# Editing an antibody Fv against a Microvirga aerilata DUF6894 protein

The starting design is an antibody Fv that sits across a helix and a strand of the DUF6894 domain-containing protein from Microvirga aerilata, touching it mainly through the light chain.

Target sequence, possibly a single domain: MPRYFFNVHIGSDVLGDPDGQDLRDPDQAWEVAKAMAQNLMQTKFEQPINWASSHIEVKDQADEIILEFPFLEAIQIDTQPH

Starting design: VH: EVQLVQSGAEVKKPGASVKVSCKASGYDFTDKSMYWVRQAPGQGLEWIGEIDPEDGETNFNEKFKSRATLTVDTSTSTAYLELSSLRSEDTAVYYCARKSARAYWGQGTLVTVSS VL: DIQMTQSPSSLSASVGDRVTITCKASQNIRFPLAWFQQKPGKAPKGLIYSRTLLESGVPSRFSGSGSGTDFTLTISSLQPEDFATYYCQQGLSVPVTFGQGTKVEIK

Predicted starting complex, target first:
Amino acid sequence: MPRYFFNVHIGSDVLGDPDGQDLRDPDQAWEVAKAMAQNLMQTKFEQPINWASSHIEVKDQADEIILEFPFLEAIQIDTQPH
Amino acid sequence: EVQLVQSGAEVKKPGASVKVSCKASGYDFTDKSMYWVRQAPGQGLEWIGEIDPEDGETNFNEKFKSRATLTVDTSTSTAYLELSSLRSEDTAVYYCARKSARAYWGQGTLVTVSS
Amino acid sequence: DIQMTQSPSSLSASVGDRVTITCKASQNIRFPLAWFQQKPGKAPKGLIYSRTLLESGVPSRFSGSGSGTDFTLTISSLQPEDFATYYCQQGLSVPVTFGQGTKVEIK
């Protein structure tokens, strides 16, 4: 299984992911990044965070950036008829 | 450096088959799927299908599914497109391209189908 | 199938102009949206991948933006070597589909 690394960029600060996760493909990595963004935005931090200027950078084992997930995309309406 | 080198131009009669090769270098051939795209003269790009070199699984554009065959030879890091029952509208430049976050394209193979 | 619609289909511009090309998808793409440049007689060349990420060796005057169904390729200051045809591509679902192309010509 390919391994992906989820580096959290908050403004100019970077919270690195030294271990990564083994995932099926980049589509699954996108879903993980969305969930991480949702979780982080619901977390109470001591200082206010500008989510509009923040994103999650997903890299593969070759250190190539696969995608970037802007935090604000995790709060877009994700309603589907059931 | 990633390179995709394709076989030379082909001239075919209607009803014949053509097999285009694409030799990959500069990366682990089994790590990335290969896709095939064609471009008729003066036209846009049309996706034919893709193959995963690791297990040989394929996906096709339905337009080509009955006539196209995609294969790989992992020992030579080479992908193949075979298109059968050729028609004049199959005249195009055929490209291989590596499916990945970063795209690499072969130089193209002109296939001309004329009576 | 996801349809990709580019606009304009062609444009004329001068060296130094800011050029904007748009691509509309018939469905939400998420991230696998790419832009390619093609010159006559040459294979397409990758410019932008994953909506906004610049390919290696591509000048910084090229940028990609957009999300969901609406995407934009911008050339901030057109150079002589930028006169070409540009294509967007979605890689979300099979069949992979391209926009019909935008030809950028010398005014």

Numbering is sequential along each chain. Binder residues are marked heavy or light, and unmarked residues are the target's. All structures and binding effects are model predictions, and experiments might disagree.

In CDR-L1, light Arg30 forms a salt bridge with Asp27 and leans on Trp30, while light Phe31 rests against Pro26, Asp27, Trp30 and Leu67. Light Tyr49, in the framework, and light Ser50, in CDR-L2, hydrogen-bond to the backbones of Ile65 and Ile66 respectively. Light Arg51 pairs with Glu73, and light Leu53 covers Ile65, Leu67 and Glu68. From CDR-H3, heavy Ala101 meets Ile66.

## Trial 1: heavy Ala101Leu + light Arg51Ile + light Leu92Ile

Heavy Ala101Leu + light Arg51Ile + light Leu92Ile is expected to be a much weaker binder than the start, which remains the incumbent. The variant cannot be placed reliably on the target. Isoleucine cannot replace the salt bridge from light Arg51 to Glu73, and heavy Leu101 may crowd Ile66, while light Leu92 only grazes Asp27 to begin with. The effects cannot be separated.

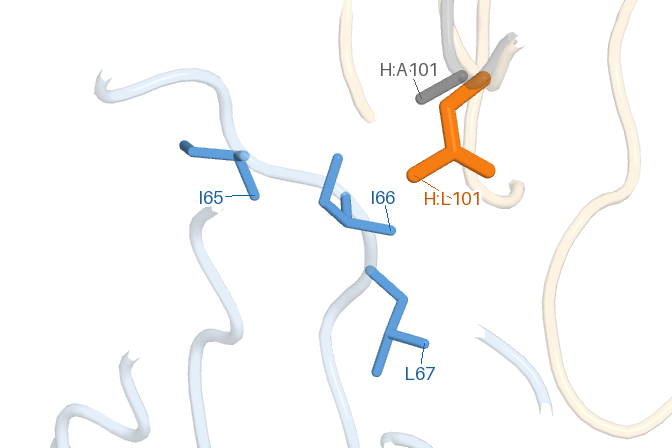
Heavy Ala101Leu is overlaid on the earlier pose near Ile65, Ile66 and Leu67, with the old side chain gray, the new one orange and target residues blue. The close-ups each come from a single predicted structure, whose polar contacts are dashed; the text counts only contacts that most of the models share.

## Trial 2: light Pro32Arg + light Gly91Thr

With light Pro32Arg + light Gly91Thr, the design is expected to be a stronger binder and becomes the incumbent. Light Arg32 forms a salt bridge with Asp27 where proline has no steady contact, whereas light position 91 has none before or after. Elsewhere, light Arg51 gains a hydrogen bond to the Glu68 backbone and light Phe31 loses its packing against Asp27. The new charge pair is a plausible explanation, though neither edit is tested alone.

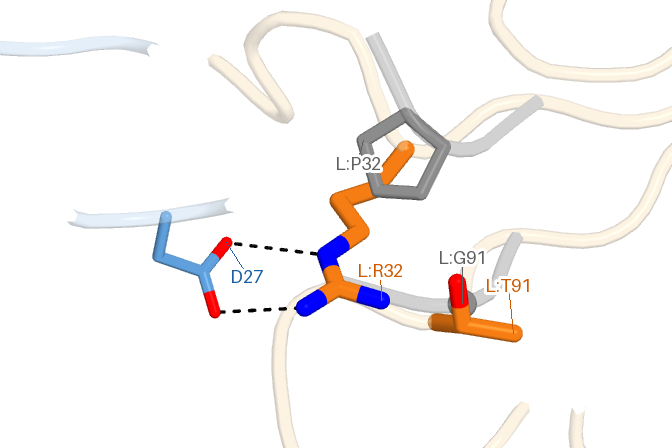
Light Pro32Arg and light Gly91Thr are shown with Asp27.

## Trial 3: heavy Arg102Asp + light Tyr49Phe + light Arg51Lys

A far weaker binder is expected from heavy Arg102Asp + light Tyr49Phe + light Arg51Lys, so the incumbent stays. No dependable pose emerges, but each edit threatens a polar contact. Heavy Arg102 pairs with Glu64, which aspartate would repel. Phenylalanine lacks the hydroxyl that probably bonds to the Ile65 backbone, and lysine may not span Trp30, Glu68 and Glu73 as arginine does.

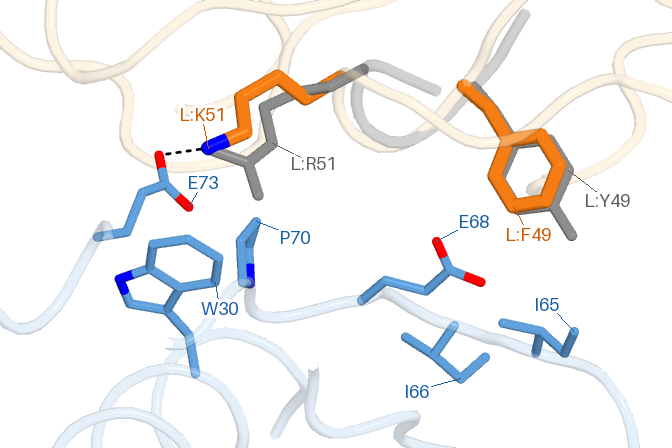
Light Arg51Lys and light Tyr49Phe appear among Trp30, Ile65, Glu68 and Glu73.

## Trial 4: light Arg32Phe

Light Arg32Phe alone is expected to make a much weaker binder and is dropped. A neutral ring cannot keep the salt bridge to Asp27, and the binding mode becomes uncertain. This suggests that the position needs arginine's charge or flexible reach more than its bulk.

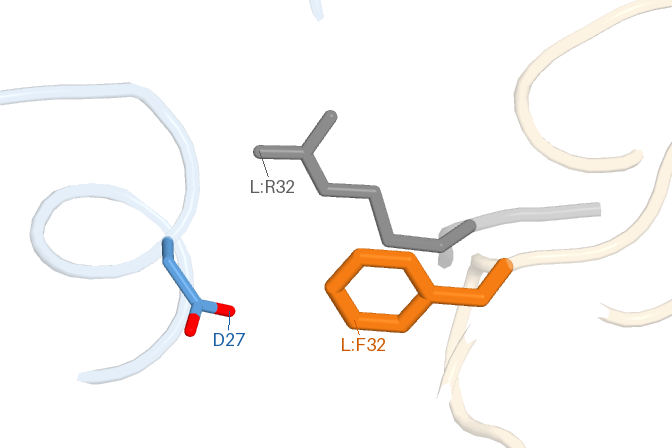
Light Arg32Phe is drawn beside Asp27.

## Trial 5: light Asn28Tyr + light Phe31Leu + light Arg32Tyr

The incumbent holds against light Asn28Tyr + light Phe31Leu + light Arg32Tyr, expected to be a far weaker binder. With no convincing pose, the likely costs are the Asp27 salt bridge and the broad ring that light Phe31 lays against Pro26, Trp30 and Leu67. Light Asn28 has no steady contact to lose.

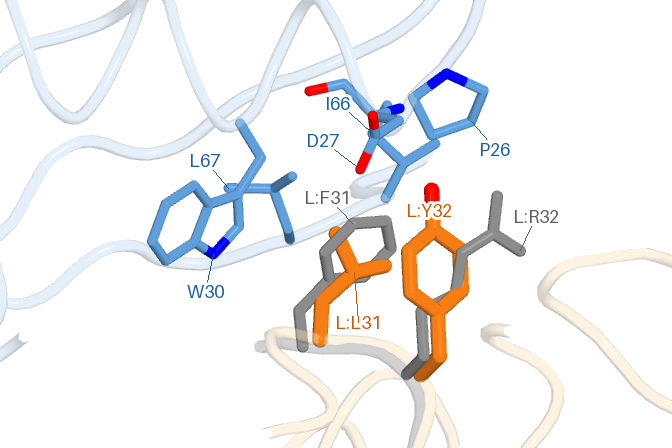
Light Phe31Leu and light Arg32Tyr are shown with Pro26, Asp27, Trp30 and Leu67.

## Trial 6: heavy Arg102Phe + light Phe31Asn + light Arg51Asp

Heavy Arg102Phe + light Phe31Asn + light Arg51Asp is expected to be a much weaker binder and is set aside. Its placement is unresolved. The edits remove the positive partners of Glu64 and Glu73, bring an acid toward an acidic surface, and put a polar amide at the hydrophobic patch around Trp30. Any of these could contribute.

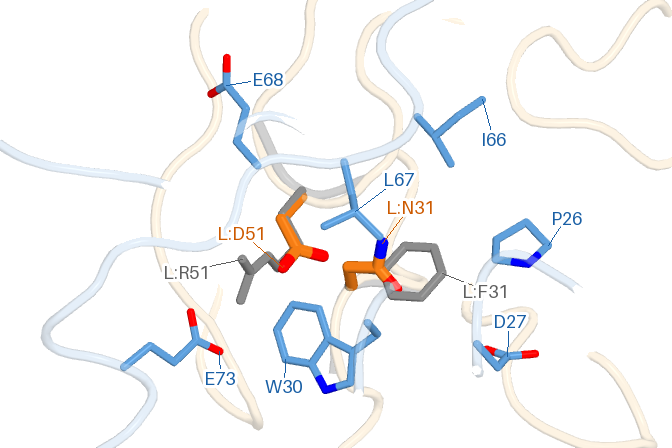
Light Phe31Asn and light Arg51Asp are laid onto the earlier pose near Pro26, Trp30, Leu67 and Glu73.

## Trial 7: light Thr52Phe

Light Thr52Phe is expected to give a stronger binder and joins the incumbent. Threonine at this CDR-L2 position only brushes Glu68, whereas phenylalanine lies against Pro70. Aromatic faces pair well with proline rings, so the added nonpolar contact probably accounts for the gain.

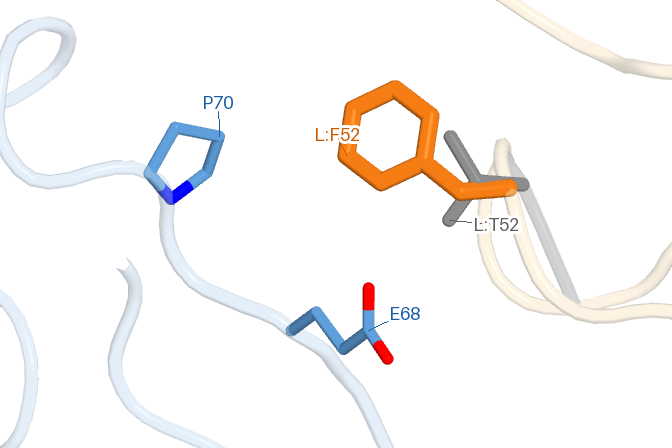
Light Thr52Phe appears with Glu68 and Pro70.

## Trial 8: light Tyr49Gly

After light Tyr49Gly, the design is expected to be a far weaker binder, so tyrosine stays. Its hydrogen bond to the Ile65 backbone gives way to a complex with no settled arrangement. Glycine may also leave a cavity and loosen the framework leading into CDR-L2.

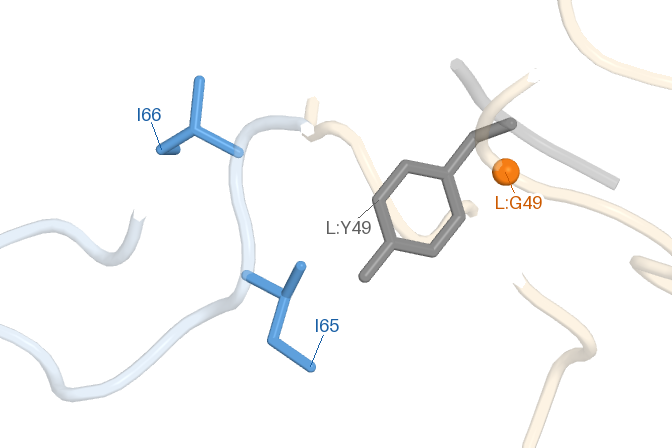
Light Tyr49Gly is shown next to Ile65 and Ile66.

## Trial 9: light Phe31Gly

A much weaker binder is expected from light Phe31Gly, which is not kept. Glycine has no side chain to cover Pro26, Trp30 and Leu67, and no trustworthy pose results. As a lone edit, it supports the inference that this ring anchors CDR-L1 on the target.

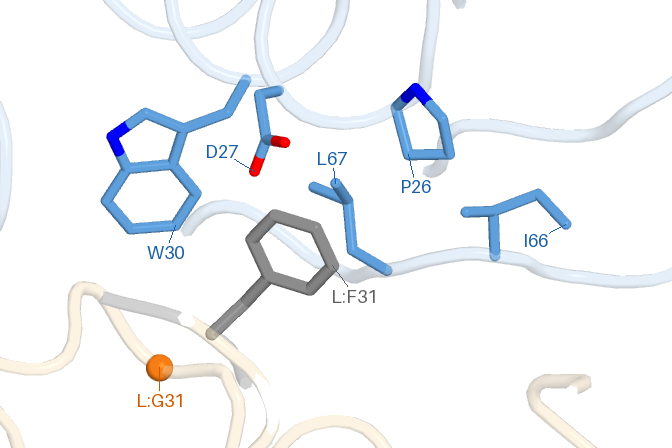
Light Phe31Gly is superimposed on the earlier pose with Pro26, Trp30 and Leu67.

## Trial 10: light Arg32Asn + light Arg51Trp

Light Arg32Asn + light Arg51Trp is expected to be a far weaker binder, leaving the incumbent unchanged. Both replacements are neutral, so neither the Asp27 nor the Glu73 salt bridge can survive. Tryptophan may also fit poorly by Trp30 and Glu68, although the pose is too uncertain to tell.

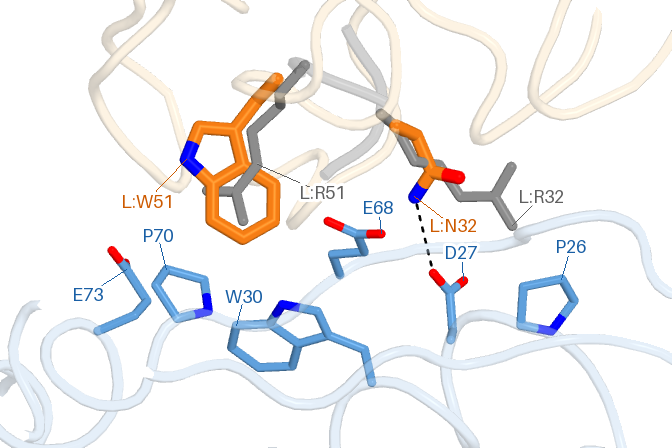
Light Arg51Trp and light Arg32Asn are drawn with Asp27, Trp30, Glu68 and Glu73.

## Trial 11: light Leu53Ile

Light Leu53Ile is expected to be about as strong a binder as the incumbent, which stays. Both isomers cover Ile65, Leu67 and Glu68, so moving the branch point appears to matter little when size and hydrophobicity are preserved.

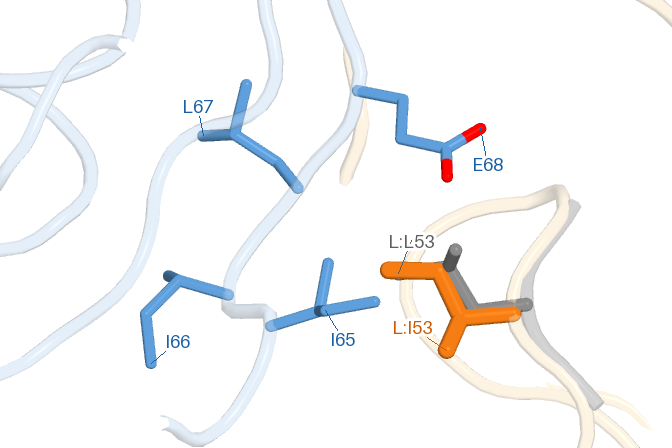
Light Leu53Ile appears beside Ile65, Leu67 and Glu68.

## Trial 12: heavy Met34Ile + light Leu53Ile + light Leu92Phe

Together, heavy Met34Ile + light Leu53Ile + light Leu92Phe are expected to make a stronger binder, and all three carry forward. The contacts do not explain why. Heavy position 34 has no steady target contact either way, light position 92 goes from grazing Asp27 to no steady contact, and light Arg30 loses its Asp27 salt bridge. Light Ile53 keeps the same partners and is neutral alone, hinting at an indirect effect involving the other edits.

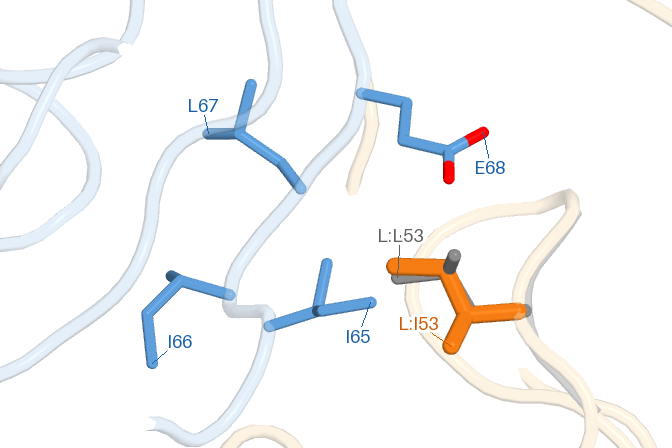
Light Leu53Ile is shown with Ile65, Ile66, Leu67 and Glu68.

## Trial 13: light Phe52Met

With light Phe52Met, a much weaker binder is expected, and phenylalanine is retained. Methionine still reaches Pro70, so the presence of a contact does not explain the difference. A flat, rigid ring may match proline better than a flexible chain does.

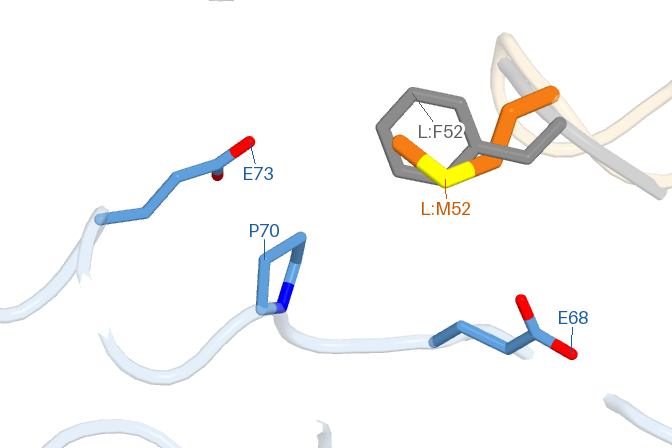
Light Phe52Met is drawn near Glu68, Pro70 and Glu73.

## Trial 14: heavy Ala101Pro

Heavy Ala101Pro is expected to be a stronger binder and takes over as incumbent. Alanine by now only skims Ile66, and proline makes similarly faint contact with Glu64, Ile65 and Ile66. Its restricted backbone may steady CDR-H3 next to heavy Arg102, though the contacts do not establish this.

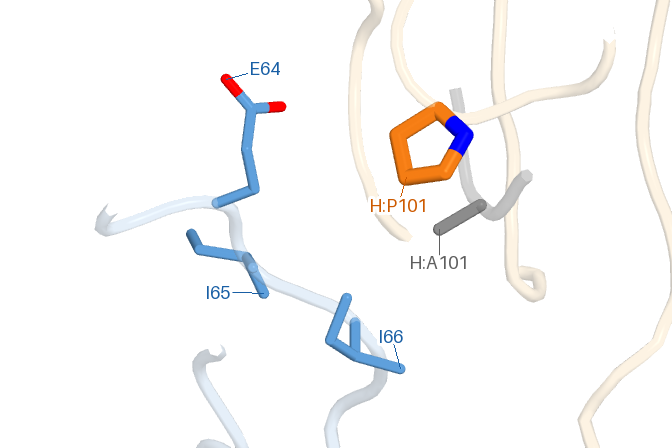
Heavy Ala101Pro appears with Glu64, Ile65 and Ile66.

## Trial 15: light Arg32Tyr + light Ser50Arg + light Ile53Thr

Light Arg32Tyr + light Ser50Arg + light Ile53Thr is expected to yield a far weaker binder and is discarded. No clear pose is found. Tyrosine forfeits the Asp27 salt bridge, arginine may be too large where serine meets Leu67 and the Ile66 backbone, and threonine offers Ile65 and Leu67 less nonpolar surface.

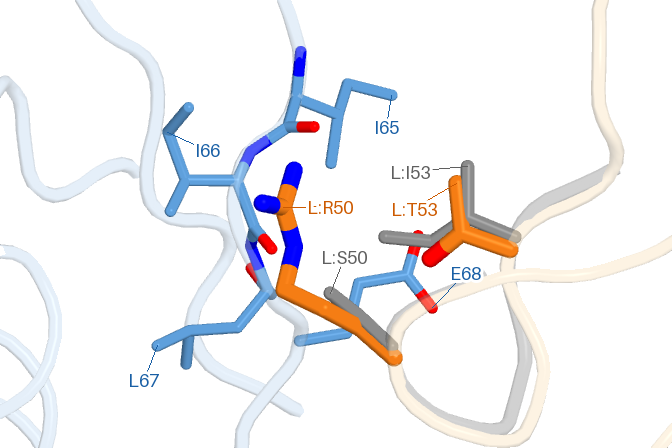
Light Ile53Thr and light Ser50Arg are overlaid on the earlier pose along Ile65, Ile66, Leu67 and Glu68.

## Trial 16: light Phe31Ile + light Phe52Trp

The pair light Phe31Ile + light Phe52Trp is expected to make a much weaker binder, so both phenylalanines remain. Isoleucine may cover Pro26, Trp30 and Leu67 less well, and tryptophan may be oversized at Pro70. Without a reliable pose or separate tests, the cause stays open.

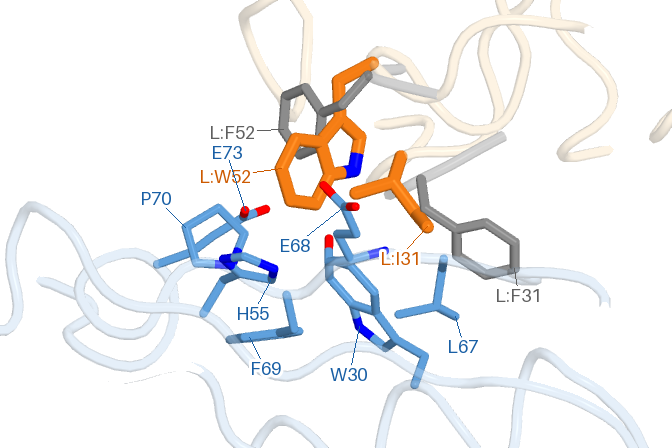
Light Phe31Ile and light Phe52Trp are laid onto the earlier pose with Trp30, Leu67 and Pro70.

## Trial 17: light Ile53Phe

Light Ile53Phe is expected to be a far weaker binder and is not adopted. The ring still touches Ile65, Leu67 and Glu68, but light Ser50 loses its packing against Leu67. The extra bulk may push CDR-L2 out of its close fit on the strand.

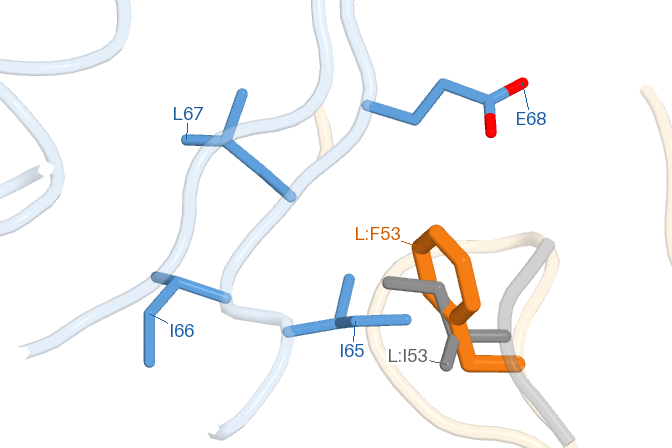
Light Ile53Phe is shown beside Ile65, Leu67 and Glu68.

## The resulting design

The best design is the incumbent from trial 14, expected to be a much stronger binder than the start. It carries heavy Met34Ile + heavy Ala101Pro + light Pro32Arg + light Thr52Phe + light Leu53Ile + light Gly91Thr + light Leu92Phe, and its interface is predicted with confidence.

Final design: VH: EVQLVQSGAEVKKPGASVKVSCKASGYDFTDKSIYWVRQAPGQGLEWIGEIDPEDGETNFNEKFKSRATLTVDTSTSTAYLELSSLRSEDTAVYYCARKSPRAYWGQGTLVTVSS VL: DIQMTQSPSSLSASVGDRVTITCKASQNIRFRLAWFQQKPGKAPKGLIYSRFILESGVPSRFSGSGSGTDFTLTISSLQPEDFATYYCQQTFSVPVTFGQGTKVEIK

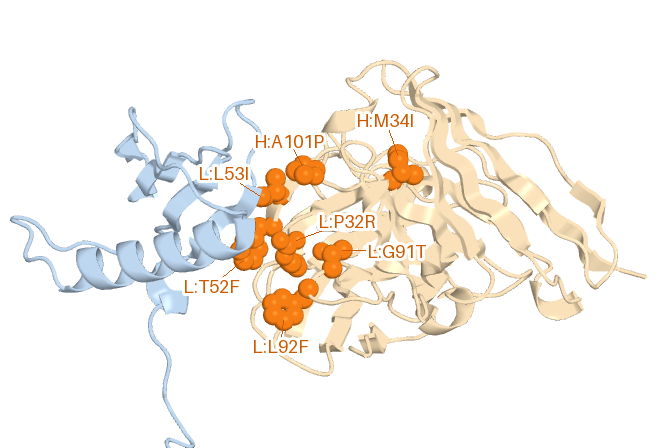
The whole final complex shows the target in pale blue and the binder in pale orange, with side chains that differ from the start as orange spheres.

## What this target wants

The predictions favor arginines facing the target's acids: light Arg32 at Asp27, light Arg51 at Glu73, heavy Arg102 at Glu64 and, in the final model, light Arg30 at Glu31. Of these, only light Arg32 is probed by a lone edit.

They also favor closely sized nonpolar side chains: phenylalanine at light 31 against Pro26, Trp30 and Leu67, phenylalanine at light 52 against Pro70, and leucine or isoleucine at light 53. Light Tyr49 and light Ser50 supply hydrogen bonds to the target backbone, and proline is preferred to alanine at heavy 101.

The changes to avoid, on these predictions, are neutralizing or reversing the paired charges, cutting light Phe31 or light Tyr49 down to glycine, trading the ring at light 52 for methionine, and enlarging light 53 to phenylalanine.